Target, a phosphopantetheine attachment site from Actinomycetes, possibly one domain of a larger protein: MTEQAWTAPFEETLRRYLTLLPPGTPISEDLSLATYGVDSLATVSLLLDLEEAFDVTFPDHLLTESTFATPAGLWAVIDSLLVHDSAR

Starting binder, a nanobody: EVQLVESGGGLVKPGGSLRLSCAASGFTFSNYIMAWFRQAPGKEREFVSAISTDGIAFYADSVKGRFTISRDNAKNSLYLQMNSLRAEDTAVYYCAAFLYEPGYNLTIDGGVWGQGTLVTVSS

A model of the two together, with the target as the first chain:
Amino acid sequence: MTEQAWTAPFEETLRRYLTLLPPGTPISEDLSLATYGVDSLATVSLLLDLEEAFDVTFPDHLLTESTFATPAGLWAVIDSLLVHDSAR
Amino acid sequence: EVQLVESGGGLVKPGGSLRLSCAASGFTFSNYIMAWFRQAPGKEREFVSAISTDGIAFYADSVKGRFTISRDNAKNSLYLQMNSLRAEDTAVYYCAAFLYEPGYNLTIDGGVWGQGTLVTVSS
């Protein structure tokens, strides 16, 4: 029935930081990451984990709190970086 | 003994600049995510900027483009260059250090904190 908007590695990484989301709860595309445990400090750790997991580097202009507002917004950045960095 | 000591605060006019420093001791500086927080009178302490163990800088939306965080692991020092200062930047600025472990959330209570340095932006 449902299609995934992002890959399983992205979701697995993200769930480690959604400490206030009950286990097994589906992650909606517009879920407020901050509401469910991803505050400014967690965002730094999440950023590092995502860069390692996907072998990408976020451009400086996207290193802001708003980039980490929702799962869909965050995935869109990673997906865009994977397309531009596909030679790796 | 674990210590973080901030310096460089002062009085500055709107539009001016200041450079904050934070000297760290008593821990392996390069293993820590370093951060600046600030607390204005009557307000909660708020995030300003952080810099990862690998030097990746992250900023609150309100300061992006005006503030630049940096670190010098050889000198165990953290810096914040503050440009285009505004009255709302008036606050006590705190240096903080958080041990990075992959997959673990950082919390304010888990950090090492300095005593703060006062920045006043006033005409």

The site is largely helical. The binder's CDR2 lies against target Thr43, Val44, Leu48 and the stretch around Leu63, while CDR3 meets Tyr17, Leu41, Ser45, Leu48 and Asp49. Framework residues add contacts, including to target Ser40 and Leu41.

All structures and outcomes here are computed rather than measured. Numbering is sequential along each chain, and every edit is to the binder, made on the best version so far, called the working design.

## Candidate 1

Binder Tyr59, in CDR2, shares a backbone hydrogen bond with target Leu63. If only improvements are worth keeping, does Tyr59→Ile qualify?

Result: It doesn't; predicted binding is flat. Isoleucine keeps the bond, which needs no particular side chain.

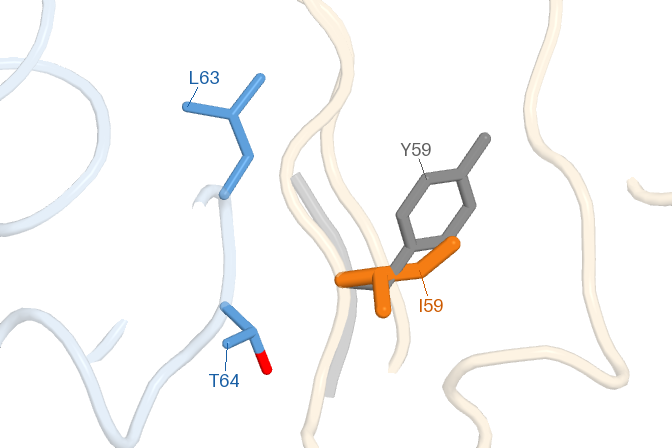
Tyr59→Ile beside target Leu63 and Thr64, with the old side chain gray, the new one orange and target residues blue. Here and below, any dashes link polar atoms that lie close in one sampled model; a bond that most other predictions lack is treated as absent in the text.

## Candidate 2

In CDR3, the Gly103 backbone hydrogen-bonds to target Tyr17 and Asp49, and Leu106 rests against target Leu41. Does Gly103→Ser + Leu106→Lys favour or disfavour binding?

Result: It strongly disfavours predicted binding. No reliable pose emerges. A charge beside hydrophobic Leu41 may be costly, but either edit could be responsible.

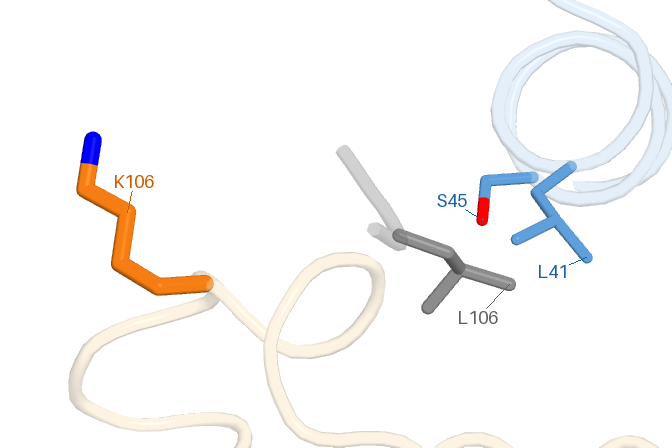
Leu106→Lys, laid onto the earlier pose, with target Leu41 and Ser45.

## Candidate 3

Ala57 in CDR2 only grazes target Leu63. How would a binder differing by just Ala57→Val compare?

Result: Its expected affinity is roughly unchanged. Valine stays just as peripheral, while neighbouring binder Phe58 trades target Thr64 for Leu47.

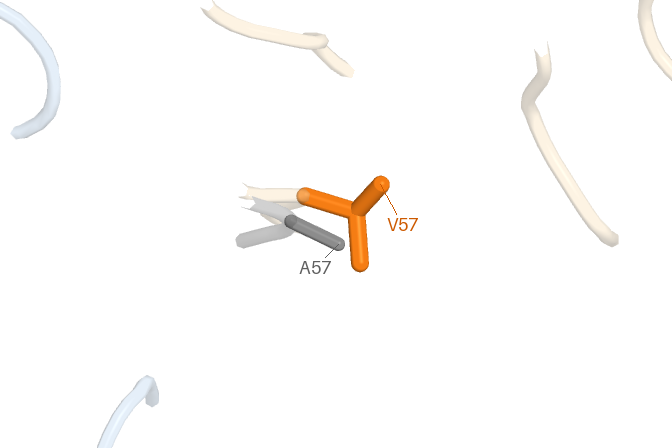
Ala57→Val, with no target residue near enough to draw.

## Candidate 4

Binder Phe58 in CDR2 spans target Thr43, Val44, Leu63, Thr64, Glu65 and Phe68; Pro102 in CDR3 hardly reaches target Asp49. Is Phe58→Glu + Pro102→His an improvement?

Result: No, a large predicted regression. The binder cannot be placed with confidence. Putting a carboxylate on a partly hydrophobic patch near Glu65 is a plausible cause, though the edits are not separated.

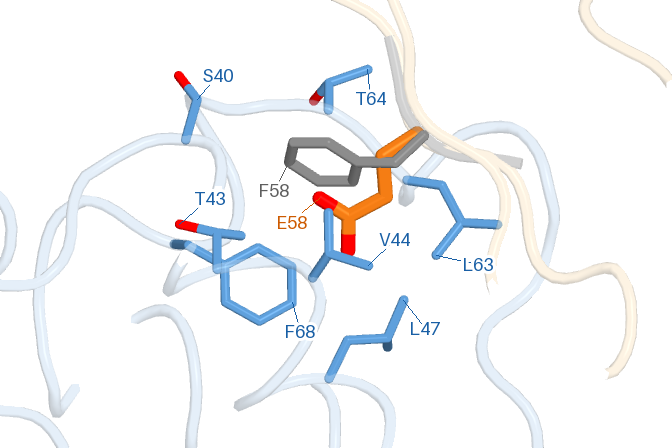
Phe58→Glu, laid onto the earlier pose, with target Thr43, Val44, Leu63 and Phe68.

## Candidate 5

Thr107 in CDR3 makes only glancing contact with target Leu41. Does Thr107→Met favour binding or disfavour it?

Result: Neither, the prediction suggests. Methionine also just brushes Leu41, so its extra length seems to go unused.

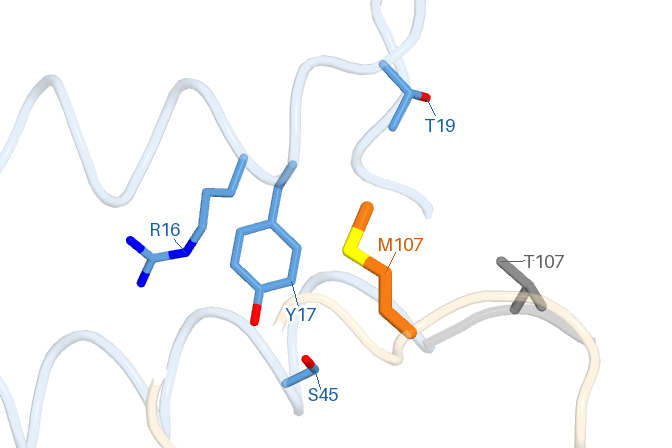
Thr107→Met, with the old binder laid onto the new pose, near target Arg16, Tyr17, Thr19 and Ser45.

## Candidate 6

Binder Phe58 covers the patch around target Thr43, Leu63 and Phe68. Does Phe58→Met qualify as a gain?

Result: It doesn't; modelled binding stays level. Methionine keeps only the contacts with Thr43 and Phe68, suggesting that a flexible hydrophobic chain can stand in for the ring.

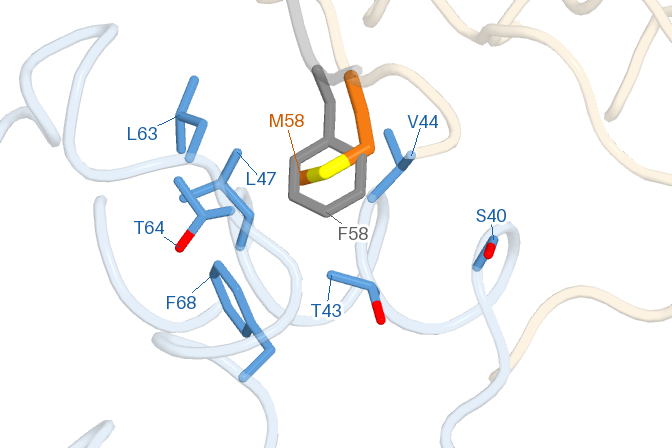
Phe58→Met among target Thr43, Val44, Leu63 and Phe68.

## Candidate 7

Binder Gly103 meets target Tyr17 and Asp49 through its backbone. Is Gly103→Met favourable or unfavourable for binding?

Result: It is predicted to be very unfavourable. No trustworthy pose remains, so there are no contacts to explain the loss. This edit alone is enough to cause it.

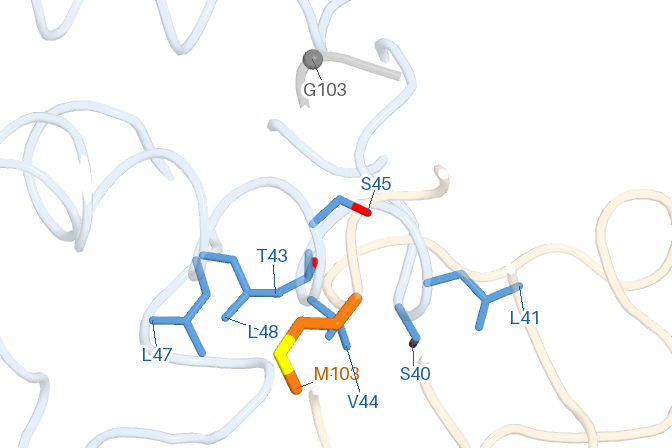
Gly103→Met, laid onto the earlier pose, with target Leu41, Val44, Ser45 and Leu48.

## Candidate 8

Ser52 in CDR2 lies against target Leu48, and binder Pro102 skims target Asp49. Imagine the working design with Ser52→Ile + Pro102→Arg: how would its affinity compare?

Result: Predicted affinity is comparable. Ile52 keeps the Leu48 contact, Arg102 forms a salt bridge with target Glu52, and binder Asn105 reaches target Ala42. The new charge pair may only repay the cost of shedding water.

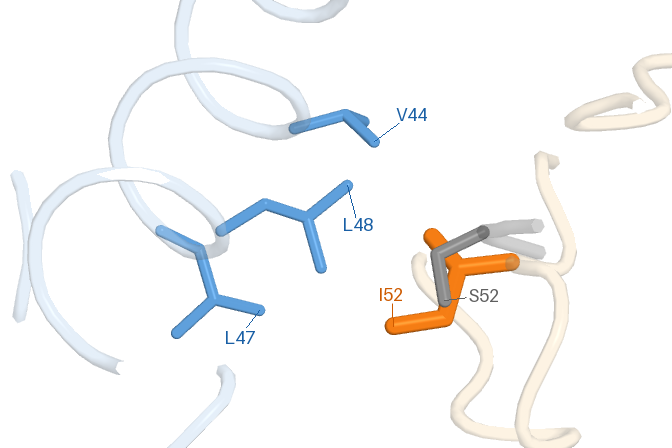
Ser52→Ile beside target Val44, Leu47 and Leu48.

## Candidate 9

Ile56 in CDR2 sits against target Leu63. Does Ile56→Gln represent an improvement?

Result: Yes, a predicted improvement, and it enters the working design. Glutamine still touches Leu63 and adds a hydrogen bond to target Glu51. Binder Phe58 gains target Leu47 but loses Thr64 and Phe68. Glutamine probably suits this border between nonpolar and acidic surface because it has a hydrocarbon stem and a polar tip.

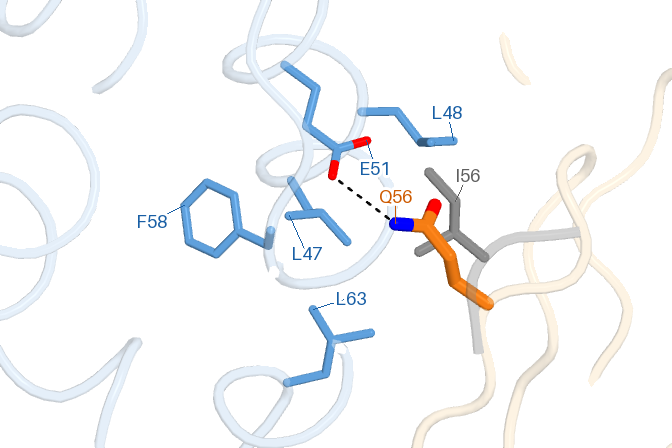
Ile56→Gln with target Leu47, Leu48, Glu51 and Leu63.

## Candidate 10

The backbone of binder Gly103 now bonds to target Asp49, while binder Leu106 touches target Leu41 and Ser45. Does Gly103→His + Leu106→Asp help binding or hinder it?

Result: It hinders computed binding severely. There is no dependable pose to inspect. Aspartate would be a poor partner for Leu41, but the histidine may also contribute.

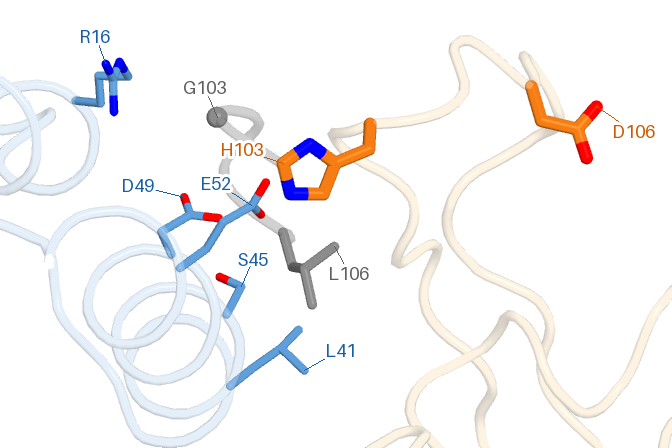
Gly103→His + Leu106→Asp, laid onto the earlier pose, with target Arg16, Leu41, Ser45 and Asp49.

## Candidate 11

Asn105 in CDR3 leans on target Tyr17. With room only for better binders, does Asn105→Pro qualify?

Result: It qualifies; predicted binding goes up, and the edit is carried forward. Proline keeps the Tyr17 contact. Binder Leu106 and Asp61 gain backbone hydrogen bonds to target Ser45 and Glu65 respectively, and binder Tyr100 settles against target Asp49, while binder Ser52 eases away from target Leu48. Proline restricts the backbone and may hold the loop in a shape that fits.

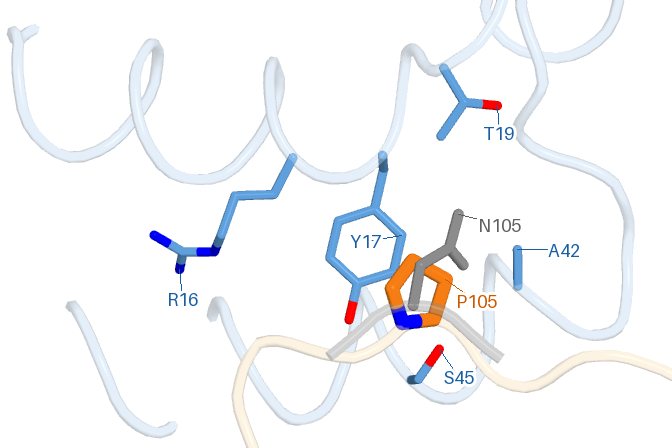
Asn105→Pro near target Arg16, Tyr17, Ala42 and Ser45.

## Candidate 12

Binder Leu106 nestles against target Leu41 and Ser45, with a backbone bond to the latter. Does Leu106→Arg favour or disfavour binding?

Result: It disfavours binding in the model. Arginine scarcely reaches Leu41 and loses Ser45. Binder Asp61 also loses its bond to target Glu65, and binder Tyr100 its packing against target Asp49. A long, charged chain probably cannot reproduce leucine's compact hydrophobic fit.

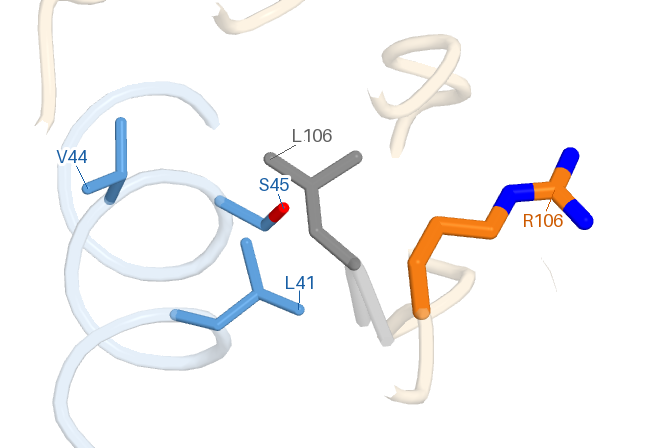
Leu106→Arg beside target Leu41, Val44 and Ser45.

## Candidate 13

Tyr104 in CDR3 only skirts target Tyr17, Ser45 and Asp49. How would a version with Tyr104→Glu compare?

Result: Expected affinity is about the same. Glutamate is equally detached, which may explain why so different a side chain is tolerated. The bond from binder Asp61 to target Glu65 disappears without evident cost.

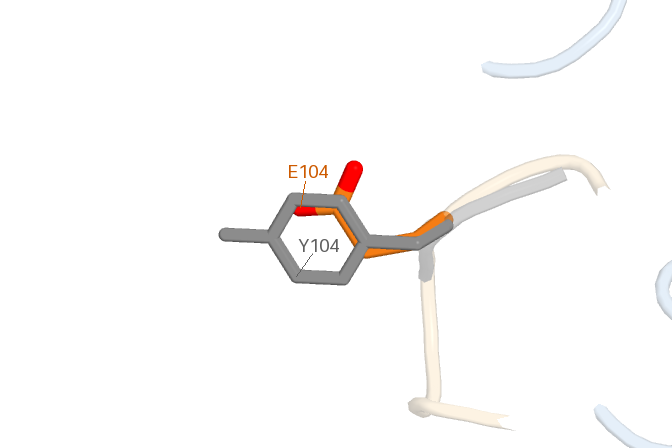
Tyr104→Glu, with no target residue close enough to show.

## Candidate 14

Tyr100 in CDR3 lies across target Ser45, Leu48 and Asp49, hydrogen-bonding to both the side chain and backbone of Asp49. Is Tyr100→Val an improvement?

Result: No, a computed regression. Valine retains only Leu48, and binder Asp61 loses its bond to target Glu65. The likely problem is that valine has neither tyrosine's reach nor its hydroxyl.

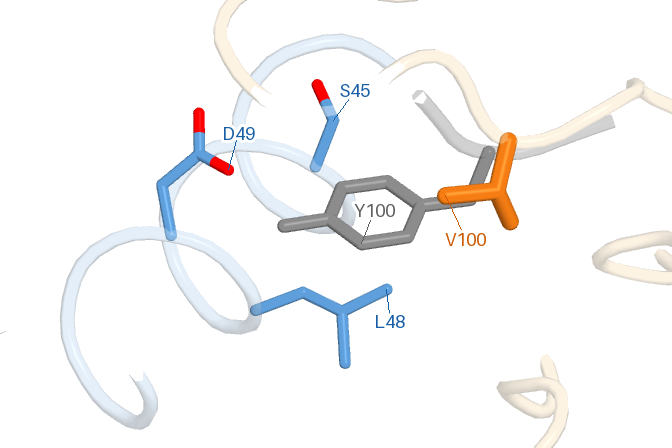
Tyr100→Val with target Ser45, Leu48 and Asp49.

## Candidate 15

Binder Ala57 is at the fringe of target Leu63, whereas binder Tyr100 engages target Ser45, Leu48 and Asp49. Does Ala57→Trp + Tyr100→Thr favour binding or disfavour it?

Result: The pair disfavours predicted binding. Tryptophan finds target Asp60, but threonine keeps only a faint touch on Leu48. Losing tyrosine is the likelier cause, given the valine result, although tryptophan's own effect is unknown.

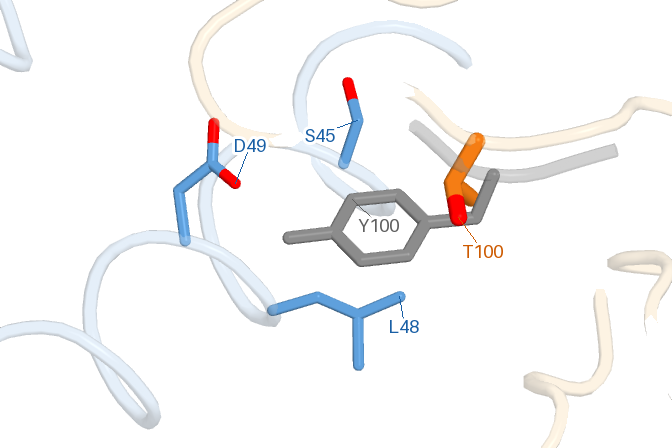
Tyr100→Thr with target Ser45, Leu48 and Asp49.

## Candidate 16

Binder Ser52 now just brushes target Leu48; binder Gln56 bonds to target Glu51 and touches Leu63. Does Ser52→Leu + Gln56→Arg earn a place?

Result: It does; modelled binding rises, and both edits join the working design. Arg56 forms a salt bridge with Glu51, hydrogen-bonds to the backbone of the target's Phe58 and keeps Leu63. Leu52 lightly touches target Val44, Leu47 and Leu48. Binder Ile33 loses target Leu48, and binder Phe58 loses target Val44. The contacts point to arginine's charge pairing, but neither edit is tested alone.

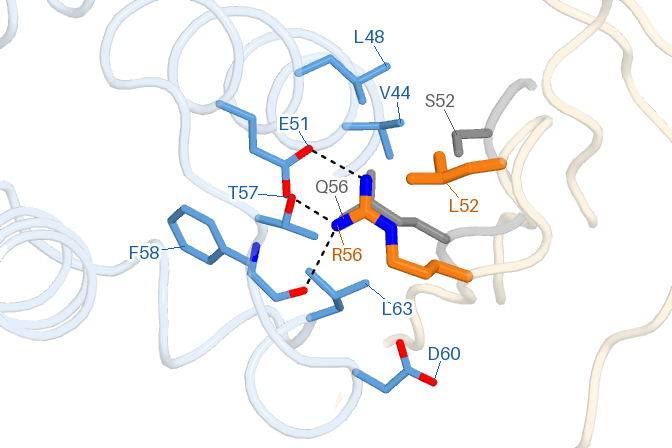
Ser52→Leu + Gln56→Arg with target Val44, Leu48, Glu51, Phe58 and Leu63.

## Candidate 17

Binder Tyr100 still covers target Ser45 and Leu48 and hydrogen-bonds to Asp49. Does Tyr100→Gly work for or against binding?

Result: It works against predicted binding. Glycine hardly reaches Leu48. Binder Ile108 gains target Leu41, but binder Ile33 and Leu106 lose their packing against target Val44 and Ser45 respectively. Removing the ring seems to loosen its surroundings too.

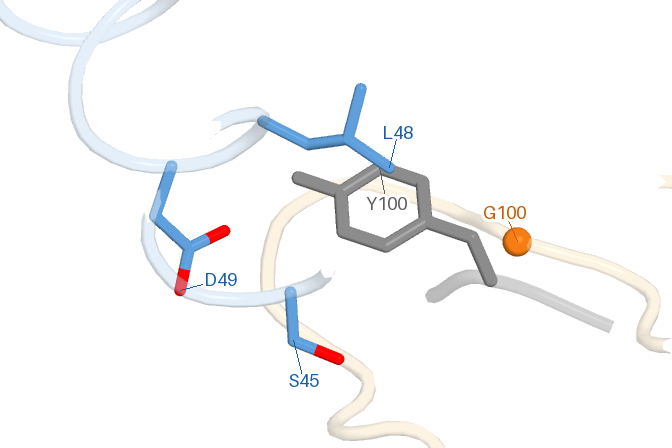
Tyr100→Gly with target Ser45, Leu48 and Asp49.

## Candidate 18

Binder Gly103 holds its backbone bond to target Asp49. How would affinity compare if Gly103→Tyr were the only difference?

Result: Predicted affinity is roughly unchanged, so glycine stays. Tyrosine preserves the bond and rests against target Arg16. Bulk alone therefore cannot explain the earlier loss with methionine.

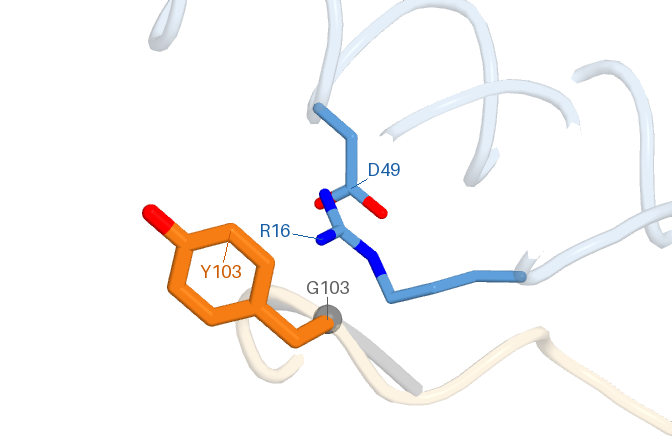
Gly103→Tyr beside target Arg16 and Asp49.

## What the target wants

The best design carries Ser52→Leu + Ile56→Arg + Asn105→Pro, with position 56 passing through glutamine, and is predicted to bind far better than the start.

Its sequence: EVQLVESGGGLVKPGGSLRLSCAASGFTFSNYIMAWFRQAPGKEREFVSAILTDGRAFYADSVKGRFTISRDNAKNSLYLQMNSLRAEDTAVYYCAAFLYEPGYPLTIDGGVWGQGTLVTVSS

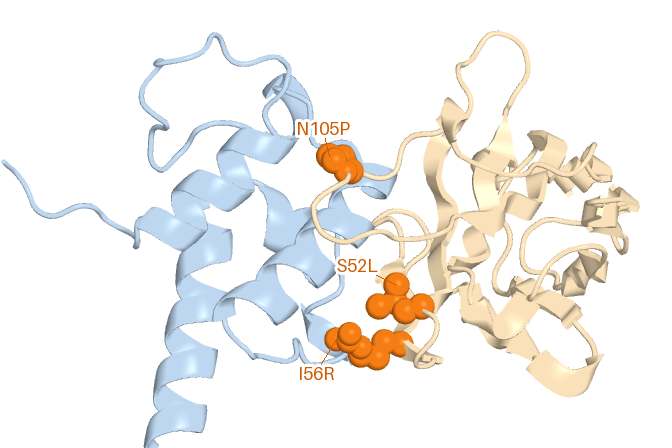
The final complex, with the target pale blue, the binder pale orange and side chains that differ from the start as orange spheres.

The predictions favour hydrophobic contact bordered by matched polar groups. In CDR3, they prefer Tyr100, which reaches across target Leu48 to bond with Asp49; nonpolar Leu106 against target Leu41; and proline at 105 beside target Tyr17. In CDR2, position 56 does best with a long hydrogen-bond donor directed at target Glu51, with arginine leading when paired with Leu52. Binder position 58 accepts either phenylalanine or methionine.

Binder Ile33, Phe37, Phe47 and Phe98 cover target Ser40, Leu41 and Val44, and binder Asp61 and Lys64 add polar contacts, but none of these is tested by an edit. The single edits at binder positions 57, 59, 104 and 107 make little predicted difference.

The predictions argue against small residues at binder position 100, charge at 106 and, less certainly, an acid at 58. Glycine is the cautious choice at 103, where tyrosine is tolerated in a later design but methionine is very costly in the starting one.